# Tuning a minibinder against TsaE

The starting design is a helical minibinder of 68 residues. Its target is TsaE, a tRNA threonylcarbamoyladenosine biosynthesis protein from Methylomarinovum.

Target sequence: MAATTGQRLSAFLPDPEATAAFGKRLARCLEAGVVVYLEGPLGAGKTTLVRALLSDRGYRGRVKSPTYTLVETYPGVVHLDLYRLADPEELEWLGVRDYLDGETIVLAEWAEKGRGVLPPPDLVVRLTPEGEGRRVTVTAAGPKGEPILRCLAQI

Starting binder: DNYRRMERFLRRYGEEDADEIRRFYRRDREFRRLFDRFLDKYGGNDEELRERFALYHPVILRRFRRRQ

Predicted structure:
Amino acid sequence: MAATTGQRLSAFLPDPEATAAFGKRLARCLEAGVVVYLEGPLGAGKTTLVRALLSDRGYRGRVKSPTYTLVETYPGVVHLDLYRLADPEELEWLGVRDYLDGETIVLAEWAEKGRGVLPPPDLVVRLTPEGEGRRVTVTAAGPKGEPILRCLAQI
Amino acid sequence: DNYRRMERFLRRYGEEDADEIRRFYRRDREFRRLFDRFLDKYGGNDEELRERFALYHPVILRRFRRRQ
């Protein structure tokens, strides 16, 4: 069940299947070039959400663990996991600017590690533990995020 | 010089992609600058150098392969 306050939507996700269902809804509402920050503690379900999002967009291959890769690319999507990034300036070395092209959706986990170099988000999706499930909170952090939030509220 | 430094690093750590790194280093000016900066920053600590290289080099190689 989702609650919306104009710039923010909140919903309870009782199990991993609910997290995957939400990821698919998000995929249907995202537009080209949008920057999404995925927040939450380790184990909160961020990778489950990303797998479901990519699946809904038609990606049939293996979604690799972000443990050793920092950057994974898929058609129209780049997935960044910056947990192990040593220095934000090193995003330049990894070629992250190449994906800031207005066409590629950027999904960034641990985006605070890239502060000062990674662009600000259009949308922030936060997963936090709540009881035996998760609370997802989606915040429109810029003008591109507002239509996405409205889309998520309708479906 | 910087090529010798790069070669010493690759020989010491025996990396899987060493031949490809050598090729990019010889042929691509931007790759050379990037790799030299990496070695400047991390070359004073062997453990950190190895950890950062293992983490970063596959992403960096993928970036430069795409430029082919």

The binder's third helix lies against the target's W93 and the acidic D87, E90 and E92. Its fourth helix crosses a largely hydrophobic patch that includes target L70, V71 and L94, and reaches as far as Y99.

Every structure and outcome here comes from computation, with nothing measured in an assay. Each step makes substitutions in the parent sequence, the best design up to that point, and is compared with it.

## Along the fourth helix

Problem: Binder R66 hydrogen-bonds to target Y99 and rests against it. Does R66->T strengthen the predicted hold on the target?

Solution: No, predicted binding gets weaker. T66 makes no lasting contact, probably because threonine is too short to reach Y99. The parent stays.

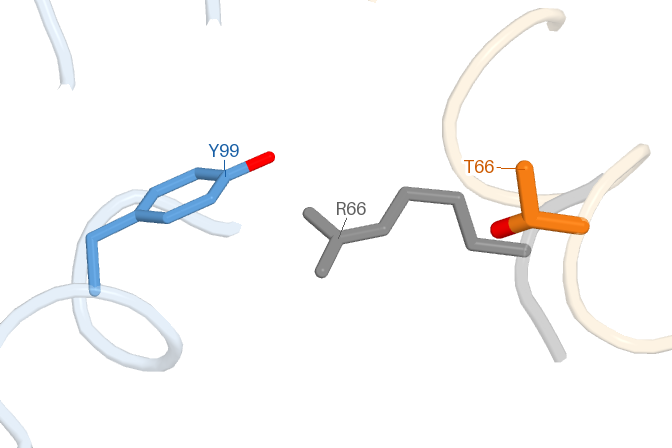
R66->T near target Y99, with the old side chain gray, the new one orange and target residues blue. Only one of the repeated predictions is pictured each time, with dashes for its possible hydrogen bonds; the text follows the consensus of the predictions, so the two can differ.

Problem: Binder I60 packs against target W93, while R66 meets Y99. Do I60->N and R66->Y make the modelled binder stickier?

Solution: No, it is predicted to be far less sticky, and the model cannot place it reliably. A polar asparagine may suit the tryptophan ring poorly, but either substitution could be responsible.

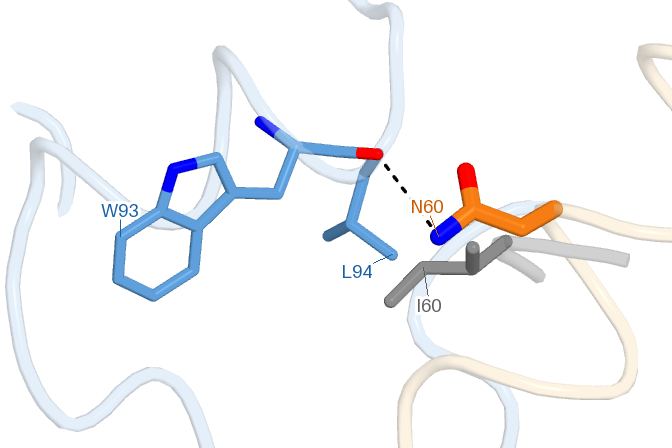
I60->N with target W93 and L94.

Problem: Binder R37 forms a salt bridge with target E92, and I60 touches W93. What happens to predicted binding with R37->N and I60->M?

Solution: It probably deteriorates. M60 still packs against W93, but N37 loses the bridge and only grazes that ring. Binder K41 also loses its bridge to target E90 while settling against D87, and binder R63 trades its bond to the W93 backbone for a bridge to D98. The cost may lie in this wider rearrangement.

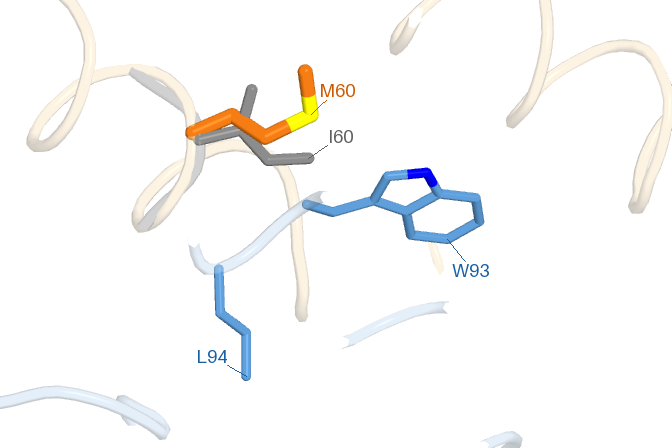
I60->M beside target W93 and L94.

Problem: Binder L55 nestles against target L70 and R84. Is L55->R a predicted improvement over the parent?

Solution: No, it is a large step backward, with no trustworthy bound arrangement. Putting a positive charge beside target R84, where a hydrophobic leucine sat, is a plausible cause.

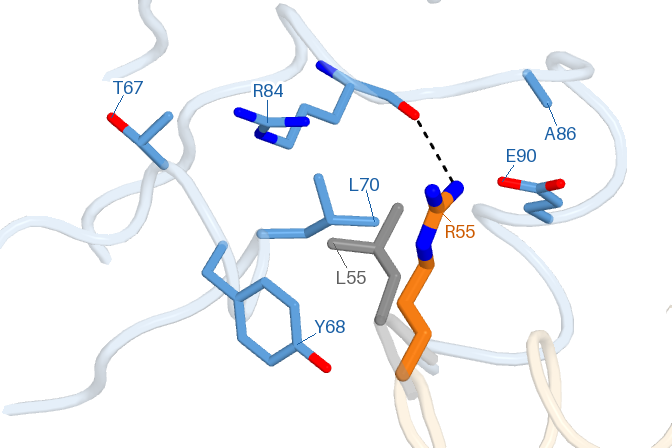
L55->R among target residues including Y68, L70 and R84.

## Around the target's tryptophan and its acidic neighbors

Problem: Binder L34 leans on target W93. Binder R63 hydrogen-bonds to the backbone of E92 and W93 and lies against G95. Do L34->W and R63->N reduce predicted binding?

Solution: Yes, they reduce it. W34 keeps contact with W93, while N63 bonds to the backbone of L94 instead. Arginine's long reach may be missed, though the bulkier tryptophan could contribute too.

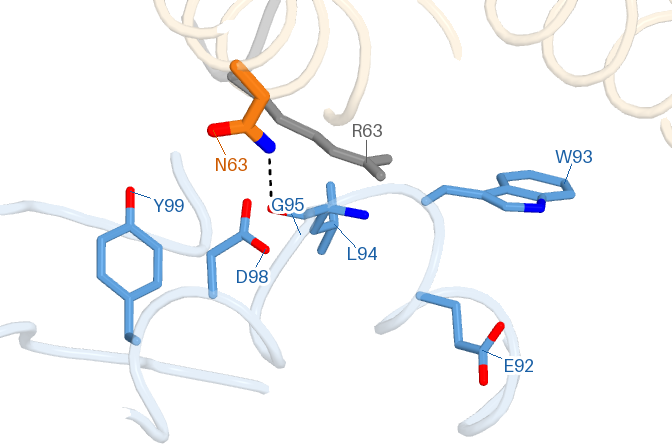
R63->N with the target stretch from E92 to G95, plus D98 and Y99.

Problem: Binder K41 forms salt bridges with target D87 and E90, and binder V59 packs against V71 and L94. Would K41->R and V59->I hurt the predicted grip?

Solution: Yes, they would weaken it greatly, leaving the binder's placement uncertain. Both substitutions preserve chemical character but add bulk, so one or both sites may have little room to spare.

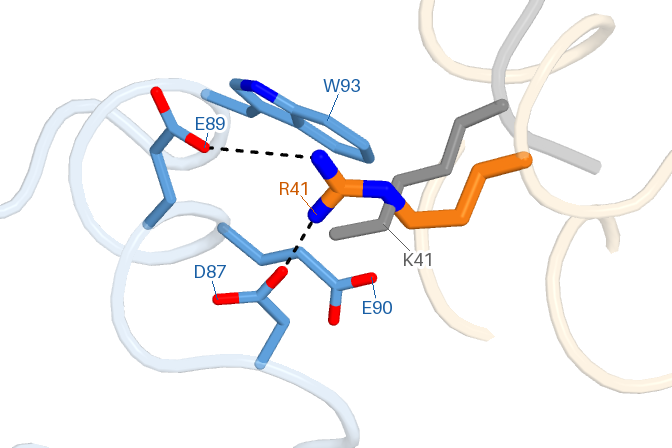
K41->R near target D87, E89, E90 and W93.

Problem: Binder K41 pairs with target D87 and E90, and R62 hydrogen-bonds to the backbone of V71. Do K41->R and R62->Q strengthen the computed hold?

Solution: No, computed binding gets weaker, again without a reliable placement. K41->R is common to this step and the previous one, which casts suspicion on it without isolating it.

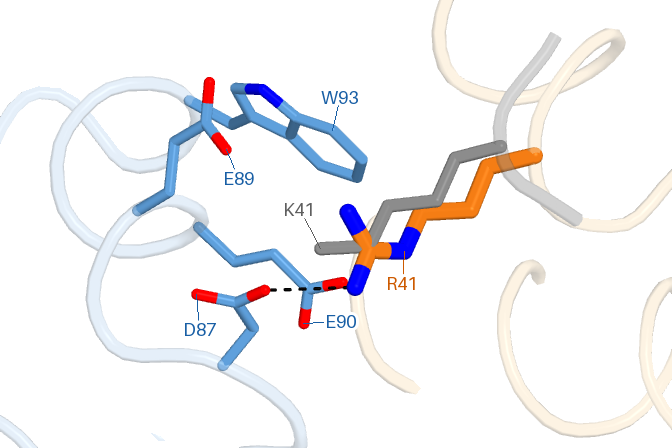
K41->R with target D87, E90 and nearby residues.

Problem: Binder L34 touches target W93, whereas D46, in the fourth helix, has no regular contact with the target. Do L34->M and D46->P make the modelled binder stickier?

Solution: Yes, it is predicted to be stickier. M34 packs against W93 and P46 stays out of contact, so the contacts alone do not explain the gain. Flexible methionine might fit the ring better, or proline might steady the start of its helix. Both enter the parent sequence.

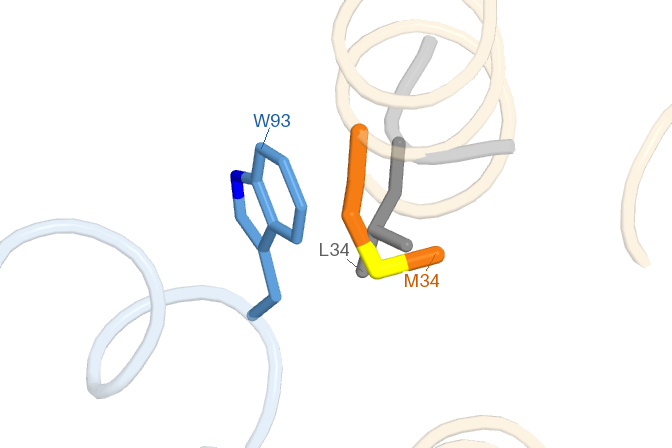
L34->M beside target W93.

## The hydrophobic center

Problem: Binder Y56 packs against target L70, L85, E90, W93 and L94, and hydrogen-bonds to E90 and the backbone of A86. Binder I60 adjoins W93. What happens to predicted binding with Y56->R and I60->P?

Solution: It probably deteriorates sharply, and no dependable complex emerges. Arginine gives up an aromatic ring in a mostly oily pocket, and proline in mid-helix tends to disrupt the backbone. Either could account for the loss.

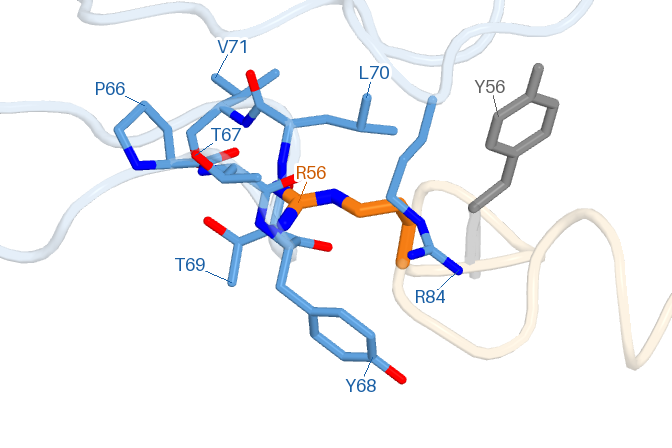
Y56->R, with the variant laid onto the earlier design's pose, near target Y68, L70, V71 and R84.

Problem: Binder L55 sits against target L70 and R84. Is L55->W a predicted improvement over the parent?

Solution: No, it is a long way backward. W55 keeps R84 but loses L70. The large, flat ring apparently cannot settle where leucine does, despite being hydrophobic.

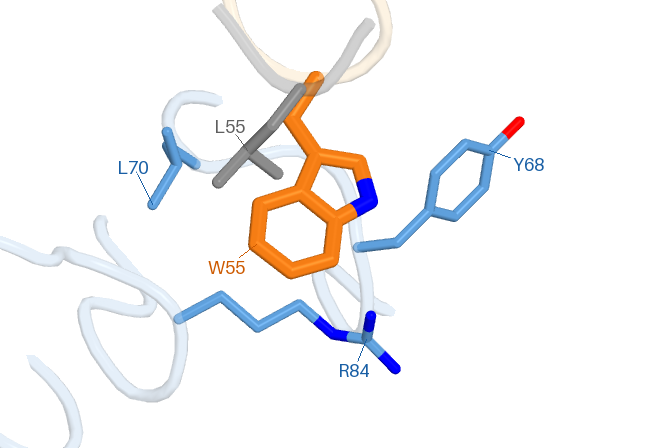
L55->W with target Y68, L70 and R84.

## The rim of the site and beyond

Problem: In the current parent, binder R37 only brushes target E92 and W93. Binder D17, in the second helix, makes no sustained target contact. Do D17->R and R37->Q reduce predicted binding?

Solution: No, they increase it. Q37 both packs against W93 and hydrogen-bonds to it, while R17 stays off the interface. Glutamine may have a useful length for this job, since asparagine only grazed the ring. An indirect contribution from R17 remains possible, and both are carried forward.

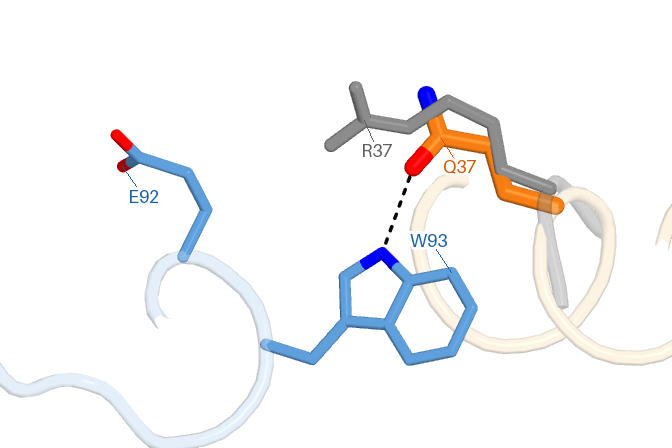
R37->Q next to target E92 and W93.

Problem: Binder Y42 hydrogen-bonds to target E90 and packs against E90 and W93. Binder R63 bonds to the backbone of E92 and W93, touches G95 and now bridges to D98. Would Y42->W and R63->M hurt the predicted grip?

Solution: Yes, they would weaken it severely, and the model finds no convincing placement. The pair removes tyrosine's hydroxyl and arginine's charged head, both of which seem well matched to this oxygen-rich surface.

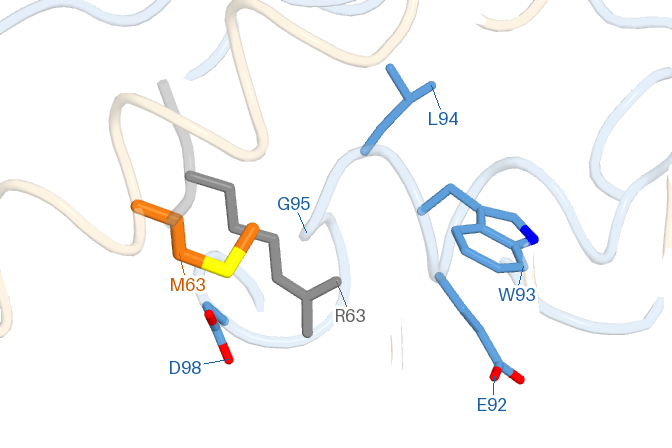
R63->M near target E92, W93, L94, G95 and D98.

Problem: Binder H57 lies in the fourth helix but has no steady contact with the target. Does H57->F strengthen the computed hold?

Solution: Yes, it strengthens computed binding. F57 does not engage the target either, so the contacts offer no explanation. Phenylalanine may improve packing within the binder and so support the neighboring Y56. It joins the parent sequence.

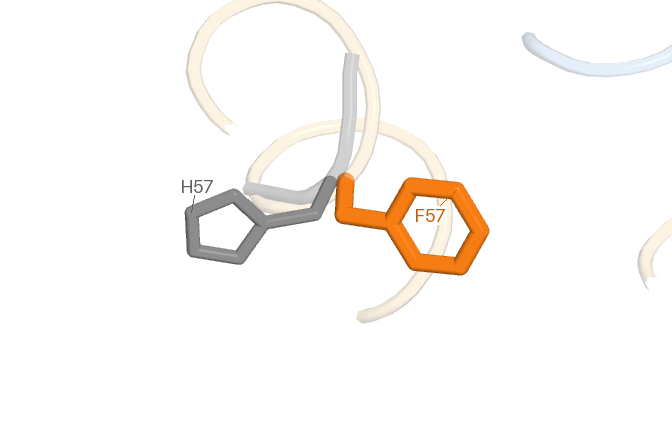
H57->F, with no target residue close enough to be drawn.

## The target loop and the helix that follows it

Problem: Binder L55 still packs against target L70 and R84. Does L55->R make this updated parent stickier in the model?

Solution: No, it is predicted to be less sticky. This time the complex can be read: R55 packs against target Y68, L70 and R84 and bonds to the Y68 backbone, while binder I60 picks up L94. However, R55 lies close to the positive R84, and repulsion may outweigh the added contacts.

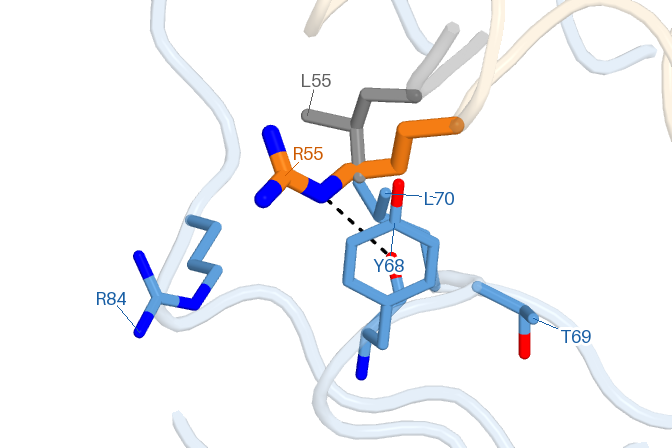
L55->R with target Y68, T69, L70 and R84.

Problem: Binder K41 bridges to target D87 and E90. Binder R52 bonds to the backbone of R84 and rests on A86. What happens to predicted binding with K41->M and R52->L?

Solution: It probably deteriorates a great deal. M41 scarcely reaches the acids, and L52 keeps A86 but loses the backbone bond. Hydrophobic side chains cannot supply these polar interactions, which likely explains the drop.

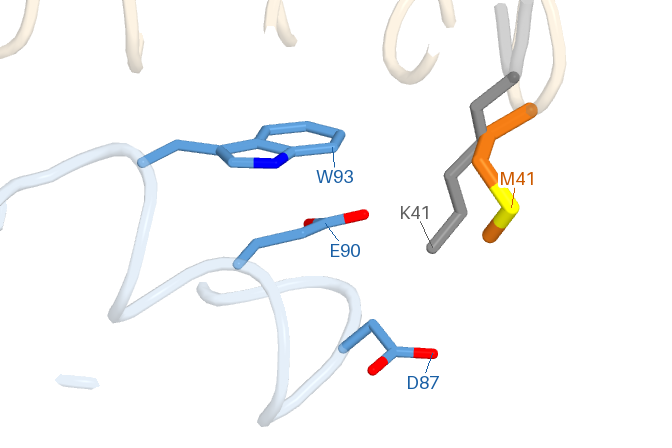
K41->M near target D87, E90 and W93.

Problem: Binder Q37 packs against and bonds to target W93, while K41 pairs with D87 and E90. Is the variant with Q37->M and K41->M a predicted improvement?

Solution: No, it falls far behind the parent. M37 makes only glancing contact with W93, and M41 packs against that ring with no salt bridges. The new packing seems a poor exchange for the lost hydrogen bond and charge pairing.

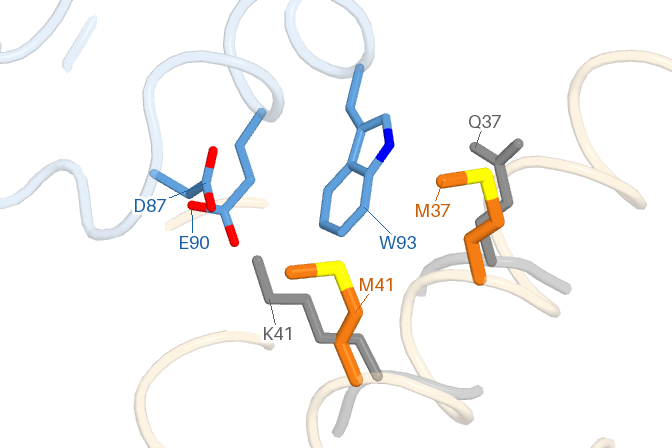
K41->M and Q37->M with target D87, E90 and W93.

Problem: Binder M34 and F38 both pack against target W93. Do M34->H and F38->H reduce predicted binding?

Solution: Yes, they reduce it substantially. Both histidines still touch W93, so the pattern of contacts does not explain the loss. A small polar ring probably makes a poorer cover for tryptophan than a hydrophobic side chain does.

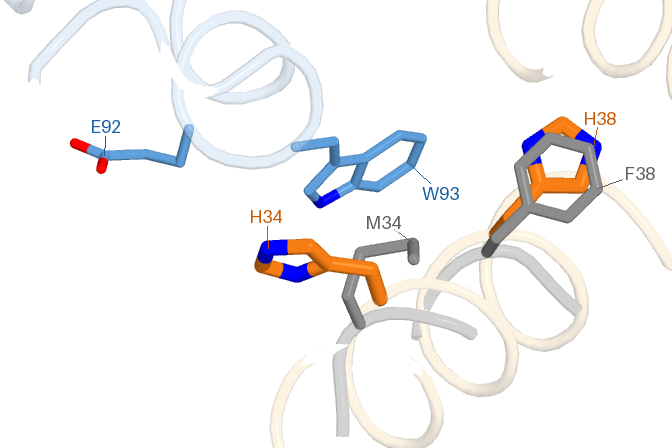
M34->H and F38->H beside target E92 and W93.

Problem: Binder L55 contacts target L70 and R84. Would L55->F hurt the predicted grip?

Solution: Yes, it would weaken it greatly. Like tryptophan, F55 holds on to R84 and loses L70, which suggests that leucine's branched shape matters here along with its hydrophobicity.

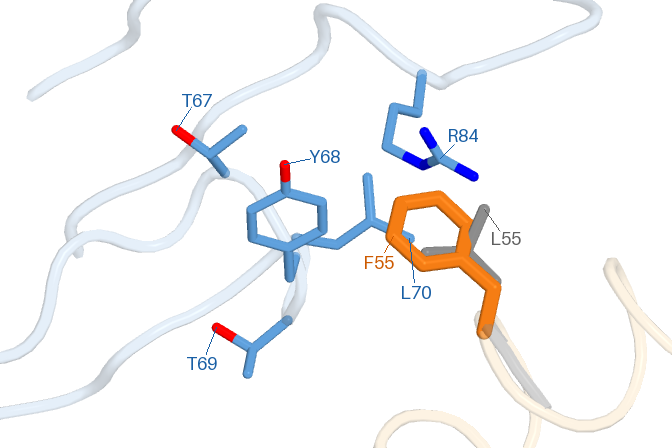
L55->F among target residues including Y68, L70 and R84.

Problem: Binder Y42 bonds to target E90 and packs against E90 and W93, while L55 meets L70 and R84. Do Y42->K and L55->E strengthen the computed hold?

Solution: No, computed binding gets much weaker. K42 bridges to target E90 and touches W93, E55 bridges to R84 and packs against it, and binder K41 and I60 gain contact with W93 and L94 respectively. Yet position 55 loses L70, and binder R52 loses its bond to the R84 backbone. Matching charges apparently cannot make up for the original fit.

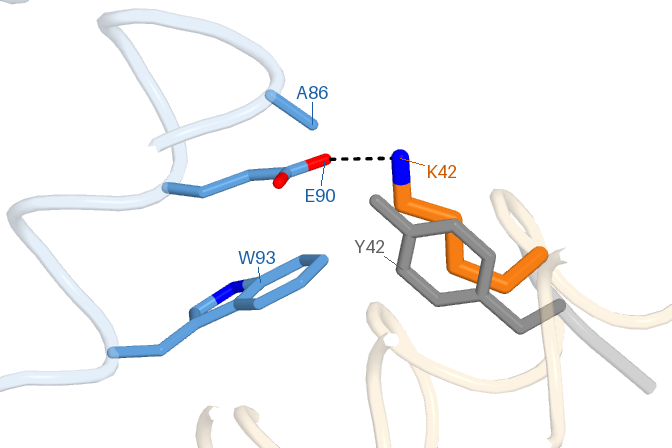
Y42->K with target A86, E90 and W93.

## The whole interface

The best design carries D17->R, L34->M, R37->Q, D46->P and H57->F. It is predicted to bind far better than the starting design, and its modelled interface is confident.

Final binder: DNYRRMERFLRRYGEERADEIRRFYRRDREFRRMFDQFLDKYGGNPEELRERFALYFPVILRRFRRRQ

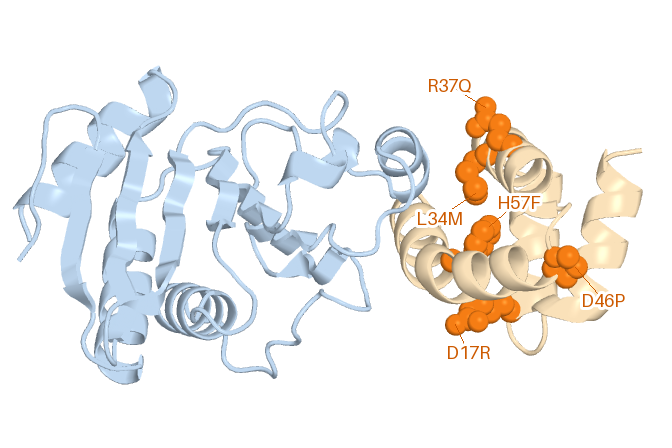
The final complex, with the target pale blue, the binder pale orange and side chains that differ from the start shown as orange spheres.

## What this target wants

The predictions favor a hydrophobic collar around target W93, built from binder M34, F38, Y42, Y56 and I60, with Q37 adding a hydrogen bond. Tyrosines at 42 and 56 supply both a ring for packing and a hydroxyl for target E90. Alongside, binder V59 covers target V71 and L94, and leucine at 55 fits L70 and R84 better than any replacement tried.

Around that center, they favor lysine at binder position 41 for target D87 and E90, arginines at 52, 62 and 63 for the target backbone, and arginine at 66 for Y99. Away from the interface, F57 helps in the model, while R17 and P46 are supported only as members of pairs.

The predictions argue against aromatic or charged side chains at 55 and against shortening R66. With the caution due to paired substitutions, they also discourage replacing K41, making the collar more polar, or putting proline in the middle of the fourth helix.